Side-chain replacements in a nanobody designed against an Eikenella DUF4926 protein

The starting design was a 113-residue nanobody modelled against a DUF4926 domain-containing protein from Eikenella, lying mainly across the target's strands.

Target sequence: MREYRLLDVVRLKRDWREHGLRAGSIGTVVDVYGRDAYEVEFANQRGETLALLVLHAPRDFEQYETA

Starting nanobody: QVQLQESGGGLVQPGGSLRLSCAASGTTVRLSAMGWYRQAPGKERELVASITRRGYTQYAESVEGRFTISRDNVKNTLYLQMNSLKPEDTAMYYCRDFTSDSWGQGTQVTVSS

A model of the two together, with the target as the first chain:
């Protein structure tokens, strides 16, 4: 059973310096790849894509919950 | 049924180049997100390079600037061009089609002086 779903909001657990991203950067799941890998989009406040990464759960990111 | 068949591995001296191929059937490479992983003895399998359906590429920091992932839509084949090879690049390399969650059998790359 998959842990994350499309449009889930997540945050990075570590830096991705090649893409200008720091731990804590917020992204959205835009595709699900099996049980272990996810395509995550990181966008600026204007909605422009800064990075589109294949990340592995749970190593690379965690759930982001807004109150 | 998706099948992925890797080739192009071998023994090479440091500083050398290899091109890995991943011939696909049962899926269309142009429409798939795909990647290359590697696993060295005693280490976990790691993502080396990926290409999304939209064409965004990603590389592990250790290979940035040396490796290039690409697709050949006519041959339905994913490539990994590996330049400036180092002994630490020695590993079994695997092709993965993320869309179908399918893996190839792997091809060995050995870089030794």
């Amino acid at each position: 059973m998959r842990e994350y779903r499309l449009l889930d909001v997540v945050r990075l657990k570590r830096d991705w310096r090649e893409h200008g991203l720091r731990a804590g950067s917020i992204g959205t799941v835009v595709d699900v790849y099996g049980r272990d890998a996810y395509e995550v989009e990181f966008a600026n406040q204007r909605g422009e894509t800064l990075a589109l990464l294949v990340l592995h759960a749970p190593r690379d990111f965690e759930q982001y919950e807004t109150a | 049924q998706v099948q992925l068949q890797e080739s192009g591995g071998g023994l090479v001296q440091p500083g050398g180049s290899l091109r890995l191929s991943c011939a696909a059937s049962g899926t269309t490479v142009r429409l798939s997100a795909m990647g290359w992983y590697r696993q060295a003895p005693g280490k976990e399998r790691e993502l080396v390079a990926s290409i999304t359906r939209r064409g965004y590429t990603q590389y592990a920091e250790s290979v940035e600037g040396r490796f290039t992932i690409s697709r050949d839509n006519v041959k339905n084949t994913l490539y990994l061009q590996m330049n400036s090879l180092k002994p630490e690049d020695t590993a079994m390399y695997y092709c993965r089609d993320f869309t179908s969650d399918s893996w190839g059998q792997g091809t060995q790359v050995t870089v030794s002086s």

Residues are numbered sequentially along each chain, not by an antibody scheme. The binder's CDR2 covered target Leu52, Leu53 and Val54, its CDR1 and CDR3 met target Tyr33, and its framework reached target Glu18 and His56. All structures and effects described here were computed, and none rests on a binding measurement. Each mutant was made from, and compared with, the best design so far, called the incumbent.

D101T replaced binder Asp101, which rested against target Gly34. The mutant ranked below the incumbent in predicted binding. No reliable pose emerged, so the contacts offered no explanation, although the lost negative charge may have mattered.

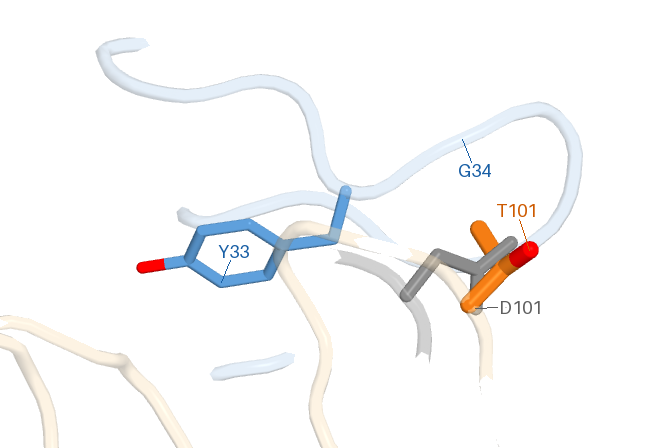
D101T beside target Tyr33 and Gly34, with the old side chain gray, the new one orange and target residues blue. Each close-up shows one of several predicted models, with close polar atoms joined by dashes; some don't hold up in repeat predictions, and the text doesn't count them.

A33Y+T57S changed binder Ala33 in CDR1, which lay against target Tyr33, and Thr57 in CDR2, which grazed target His19. In the model, the mutant appeared to bind far less tightly. It could not be placed with confidence. A tyrosine ring may have crowded a space suited to a methyl group, but neither replacement was tested alone.

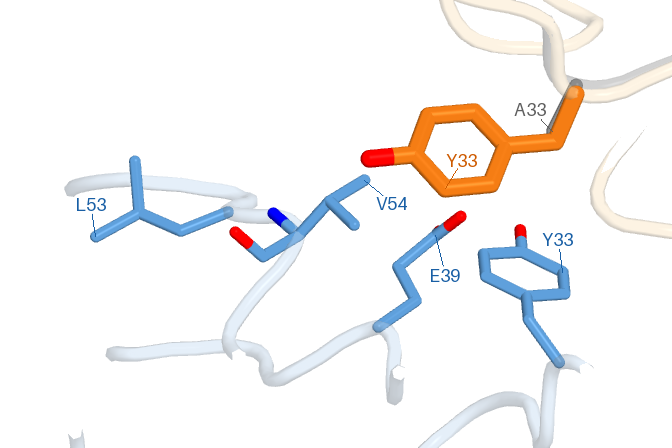
A33Y laid onto the earlier design's pose, with target Tyr33, Glu39, Leu53 and Val54.

T99E altered binder Thr99, a CDR3 residue in marginal contact with target Tyr33. Introducing it was predicted to lower binding. The pose was uncertain, but an added carboxylate may have been unwelcome near this acid-rich stretch of the target.

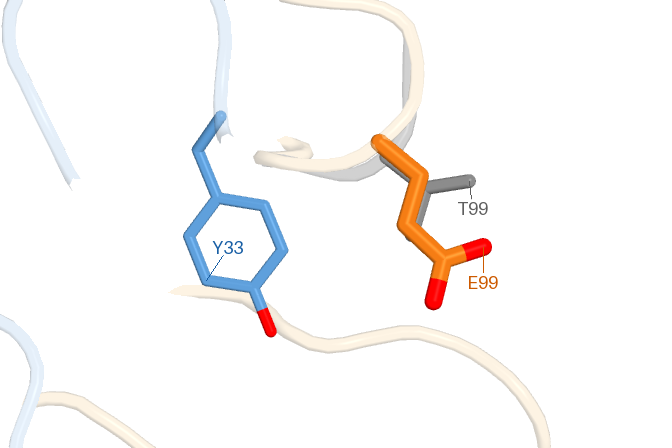
T99E beside target Tyr33.

F98I replaced binder Phe98, whose ring sat against target Tyr33 and Val54. Relative to the incumbent, the mutant was expected to bind far worse. No dependable complex was obtained. Because isoleucine is also hydrophobic, the result suggested that the reach and flat shape of the ring mattered.

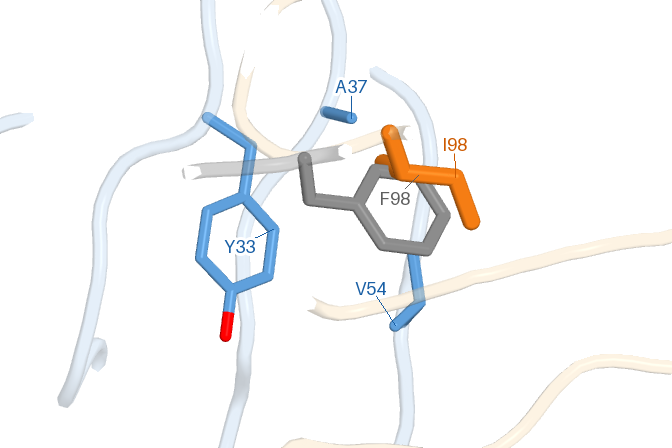
F98I with target Tyr33, Ala37 and Val54.

S50N+F98Y enlarged binder Ser50, which contacted target Val54, and added a hydroxyl to the Phe98 ring beside target Tyr33 and Val54. Upon these replacements, the complex was predicted to form much less readily. Its geometry was unresolved, and either new polar group could have fitted poorly against the valine.

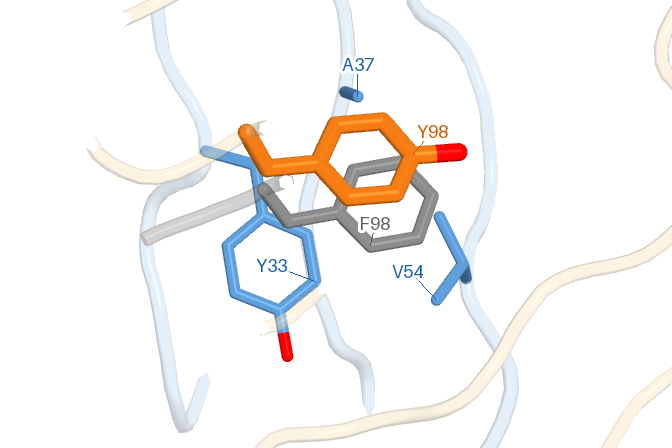
F98Y with target Tyr33, Ala37 and Val54.

T52I+F98W changed binder Thr52, which touched target Glu39 and Leu52, together with Phe98 on target Tyr33 and Val54. The mutant ranked far below the incumbent in computed binding. It had no trustworthy pose. The indole may have been too large for the phenylalanine site, though the isoleucine could also have contributed.

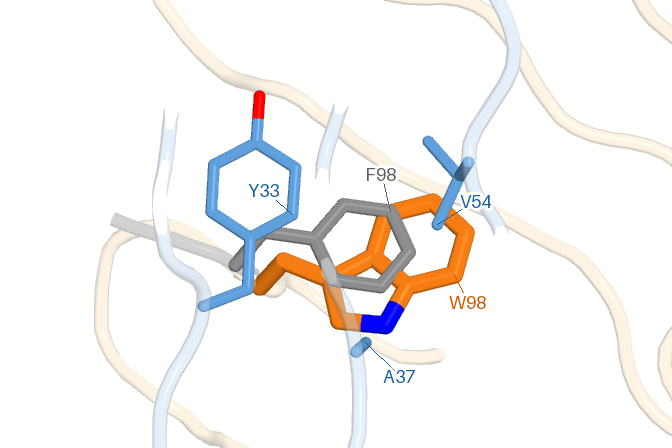
F98W with target Tyr33, Ala37 and Val54.

R53G removed the side chain of binder Arg53, which formed a salt bridge from CDR2 to target Asp31. The modelled mutant appeared to bind less tightly. Its placement was uncertain, leaving both the missing charge pair and a more flexible loop as possible causes.

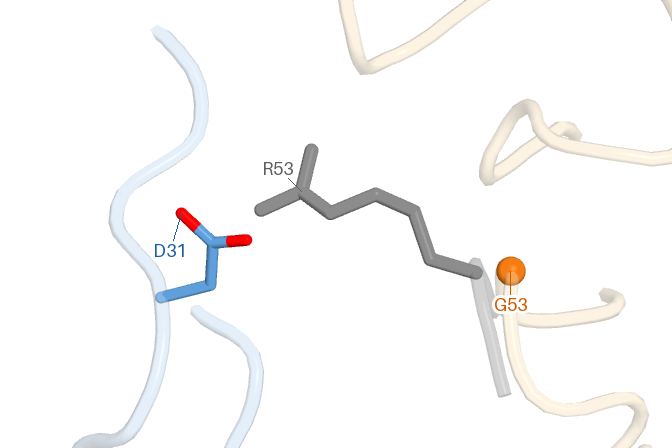
R53G beside target Asp31.

R54V replaced binder Arg54, which only brushed target Glu41, Thr49 and Leu52. Introducing valine lowered predicted binding. No pose could be assigned, but the result hinted that a long, positive side chain near target Glu41 was useful even without close contact.

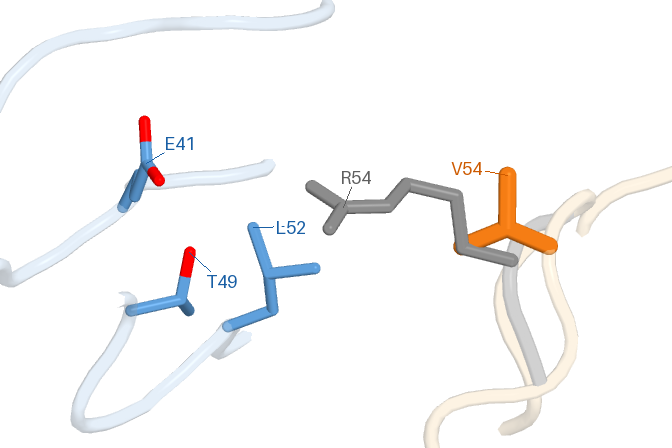
R54V with target Glu41, Thr49 and Leu52.

F98I+T99S changed binder Phe98, on target Tyr33 and Val54, and its neighbour Thr99, at the edge of that tyrosine. Relative to the incumbent, still the starting design, predicted binding was far worse. The pose was again unreliable. F98I alone had produced a large loss, so the missing ring was probably sufficient explanation.

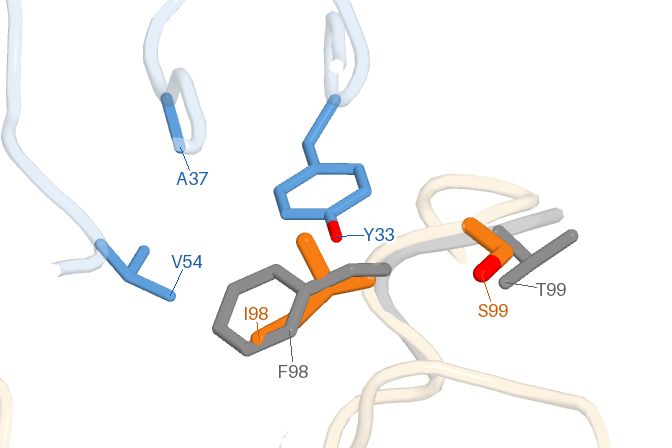
F98I+T99S laid onto the earlier design's pose, with target Tyr33, Ala37 and Val54.

Y56F+R96V removed the hydroxyl of binder Tyr56, which lay on target Thr49 and Leu52, and replaced Arg96, the CDR3 salt-bridge partner of target Asp36. Upon these replacements, the complex was predicted to form more readily, and the mutant became the incumbent. Phe56 kept both contacts and added target Ala51, while Val96 made no lasting contact. Elsewhere, binder Arg54 gained a hydrogen bond to target Thr49, and binder Asp101 a salt bridge to target Arg35, although binder Arg45 also came near that like charge. A small resettling of the interface may have outweighed the lost bridge, but neither replacement could be credited alone.

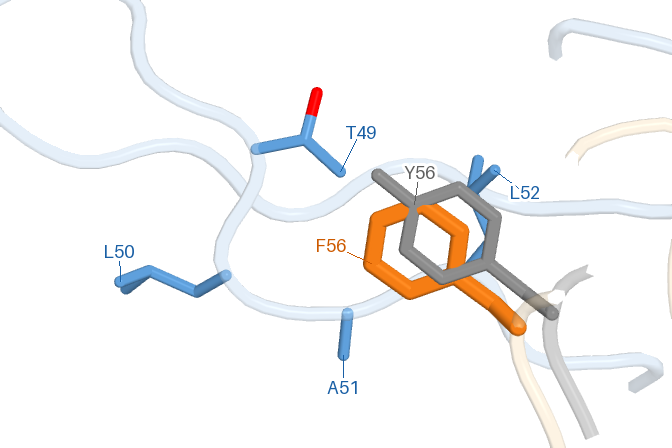
Y56F with target Thr49, Leu50, Ala51 and Leu52.

Q58G removed the side chain of binder Gln58, which contacted target Leu53 and Val54 and hydrogen-bonded to the Val54 backbone. The mutant ranked above the incumbent in predicted binding and was carried forward. Gly58 only skimmed target His19 and Leu53, but the backbone of binder Tyr59 gained a hydrogen bond to His19. Removing bulk may have let this segment settle against the target's helix.

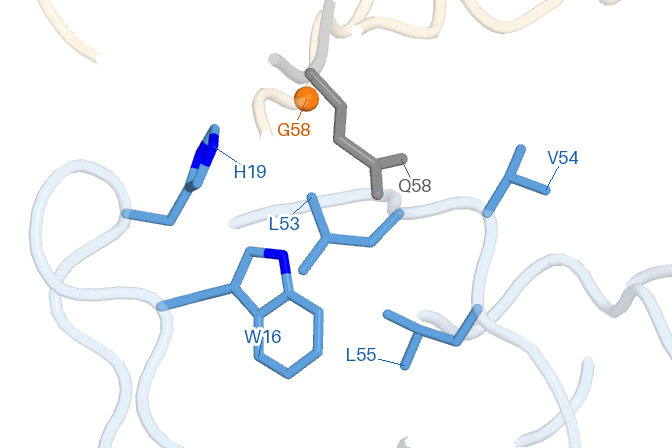
Q58G with target Trp16, His19, Leu53, Val54 and Leu55.

T52S+G58T trimmed binder Thr52, on target Glu39 and Leu52, and added a side chain at Gly58, which scarcely met target His19 and Leu53. In the model, the mutant appeared to bind far less tightly. Ser52 and Thr58 hydrogen-bonded to the backbones of target Leu52 and Val54, respectively, Thr58 touched target Trp16 and Leu53, and the binder Thr57 backbone bonded to target His19. However, binder Leu47 lost contact with target Val54 and His56, and binder Arg54 lost a salt bridge that the incumbent made to target Glu41. The new bonds apparently came at the expense of the wider fit, through either replacement or both.

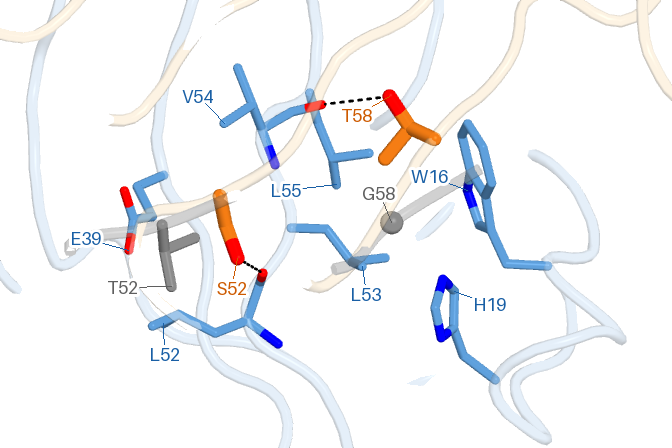
T52S+G58T with target Trp16, His19, Glu39, Leu52, Leu53, Val54 and Leu55.

T52V exchanged the hydroxyl of binder Thr52, against target Glu39 and Leu52, for a methyl group. Introducing it raised predicted binding, and the mutant became the incumbent. Val52 kept both contacts, while the bridge from binder Arg53 to target Asp31 disappeared. A nonpolar side chain of nearly the same shape probably suited the target leucine better.

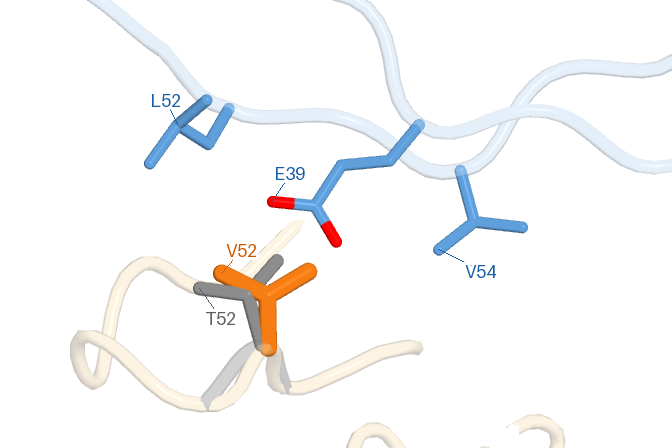
T52V with target Glu39, Leu52 and Val54.

D101Y replaced binder Asp101, which now lay against target Arg35 in a salt bridge. Relative to the incumbent, the mutant was expected to bind worse. Tyr101 still touched Arg35 and hydrogen-bonded to it, but the charge pair was gone and binder Trp103 no longer contacted that arginine. A neutral hydrogen bond seemed an inadequate substitute.

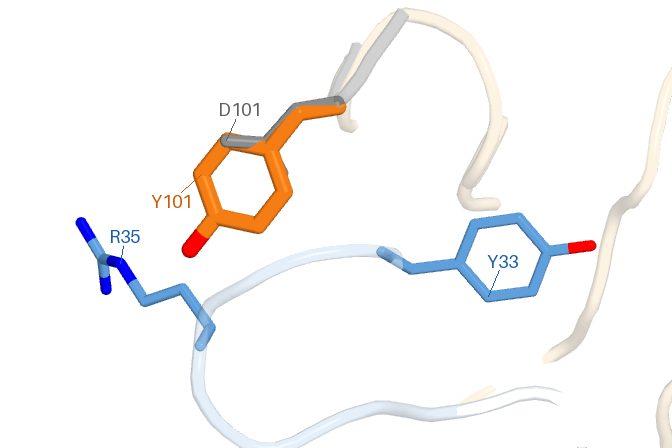
D101Y with target Tyr33 and Arg35.

T57H+F98M changed binder Thr57, in faint contact with target His19, Leu52 and Leu53, and Phe98, on target Tyr33 and Val54. Upon these replacements, the complex was predicted to form less readily. His57 made a backbone hydrogen bond to target His19, and Met98 retained both of the ring's partners. Flexible methionine may have filled the site less well, although its effect was not separated from that of the histidine.

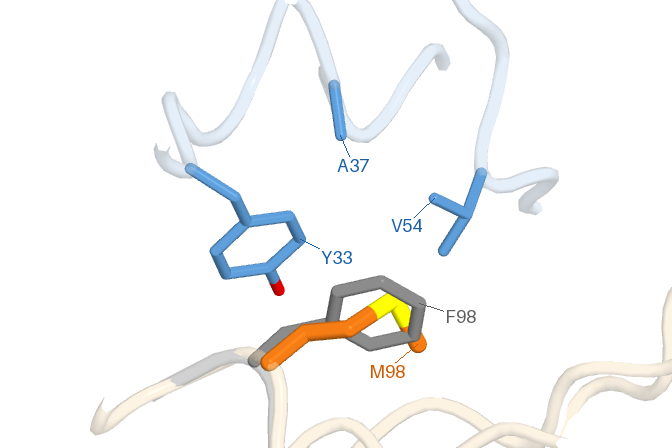
F98M with target Tyr33, Ala37 and Val54.

S50E put glutamate in place of binder Ser50, which rested on target Val54. The mutant ranked far below the incumbent in predicted binding. No credible pose was found. A longer, charged side chain probably lacked both room and water against the valine.

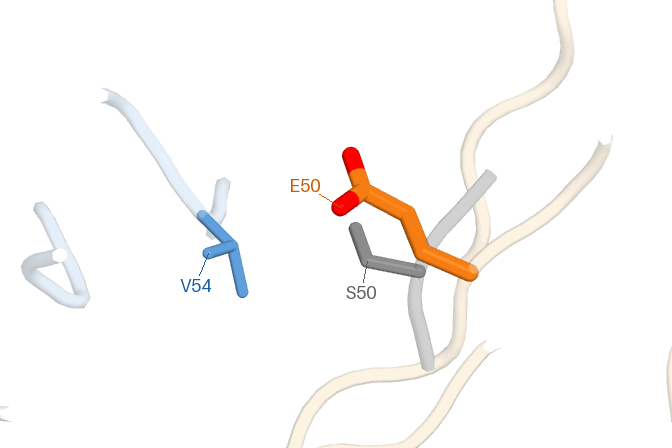
S50E beside target Val54.

S50N+T57S changed binder Ser50, on target Val54, and Thr57, which grazed target His19, Leu52 and Leu53. The modelled mutant appeared to bind far less tightly. Asn50 still touched Val54 and added a hydrogen bond to its backbone, while Ser57 kept the same faint contacts, so the contacts did not explain the loss. Every mutant that enlarged Ser50 had fared much worse, which pointed tentatively to limited space there.

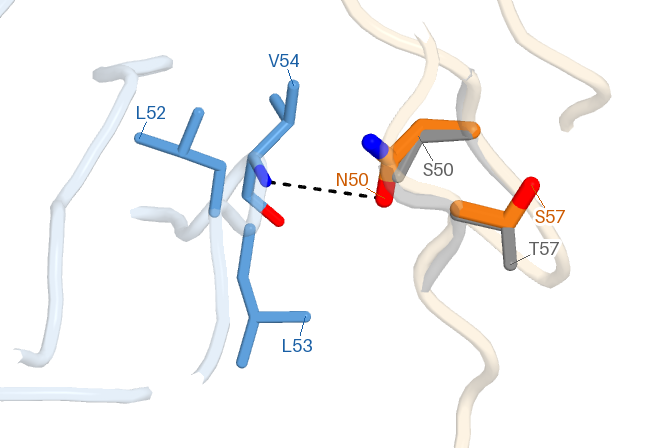
S50N+T57S with target Leu52, Leu53 and Val54.

R54H replaced binder Arg54, which now formed a salt bridge with target Glu41, hydrogen-bonded to Thr49 and lay along Leu52. Introducing histidine sharply lowered predicted binding. Only the leucine contact survived, presumably because the shorter, mostly neutral side chain could not supply arginine's reach or charge.

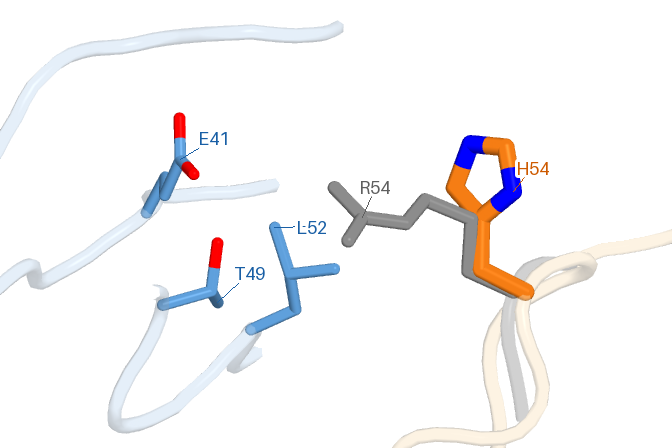
R54H with target Glu41, Thr49 and Leu52.

The best design overall carried T52V+Y56F+Q58G+R96V. It ranked far above the starting design in predicted binding, and its interface was modelled with confidence.

Final nanobody: QVQLQESGGGLVQPGGSLRLSCAASGTTVRLSAMGWYRQAPGKERELVASIVRRGFTGYAESVEGRFTISRDNVKNTLYLQMNSLKPEDTAMYYCVDFTSDSWGQGTQVTVSS

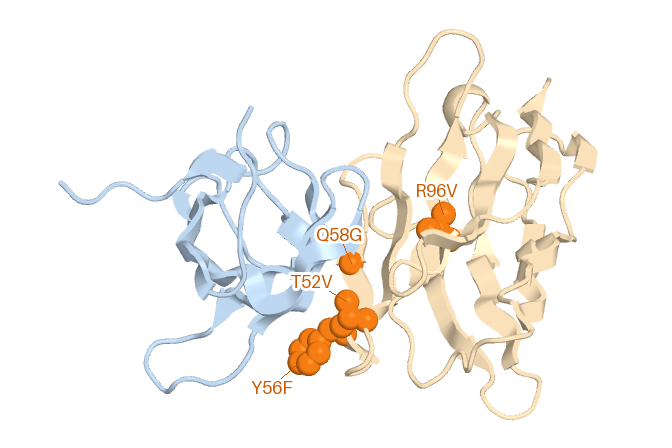
The whole final complex, with the target pale blue, the binder pale orange and the side chains that differ from the start as orange spheres.

Taken together, the predictions favored closely fitted nonpolar contact along the target's strands: binder Phe98 against target Tyr33 and Val54, Val52 against target Leu52, and Phe56, tested only alongside Val96, over target Thr49, Ala51 and Leu52. They favored small residues nearby, namely serine at binder position 50, glycine at 58 and, less certainly, alanine at 33. Around this core, they preferred binder Arg54 paired with target Glu41 and binder Asp101 with target Arg35. Framework contacts, including binder Tyr37 and Leu47 on target His56 and binder Glu61 on target Arg17, completed the interface but were never varied.

The predictions disfavored replacing Phe98, enlarging Ser50, adding an acid at binder position 99, reducing Arg53 to glycine, or removing the charge of Arg54 or Asp101. They did not reward polar contacts for their own sake: the salt bridges to target Asp31 and Asp36 were lost in mutants that improved, while several mutants with new hydrogen bonds ranked lower.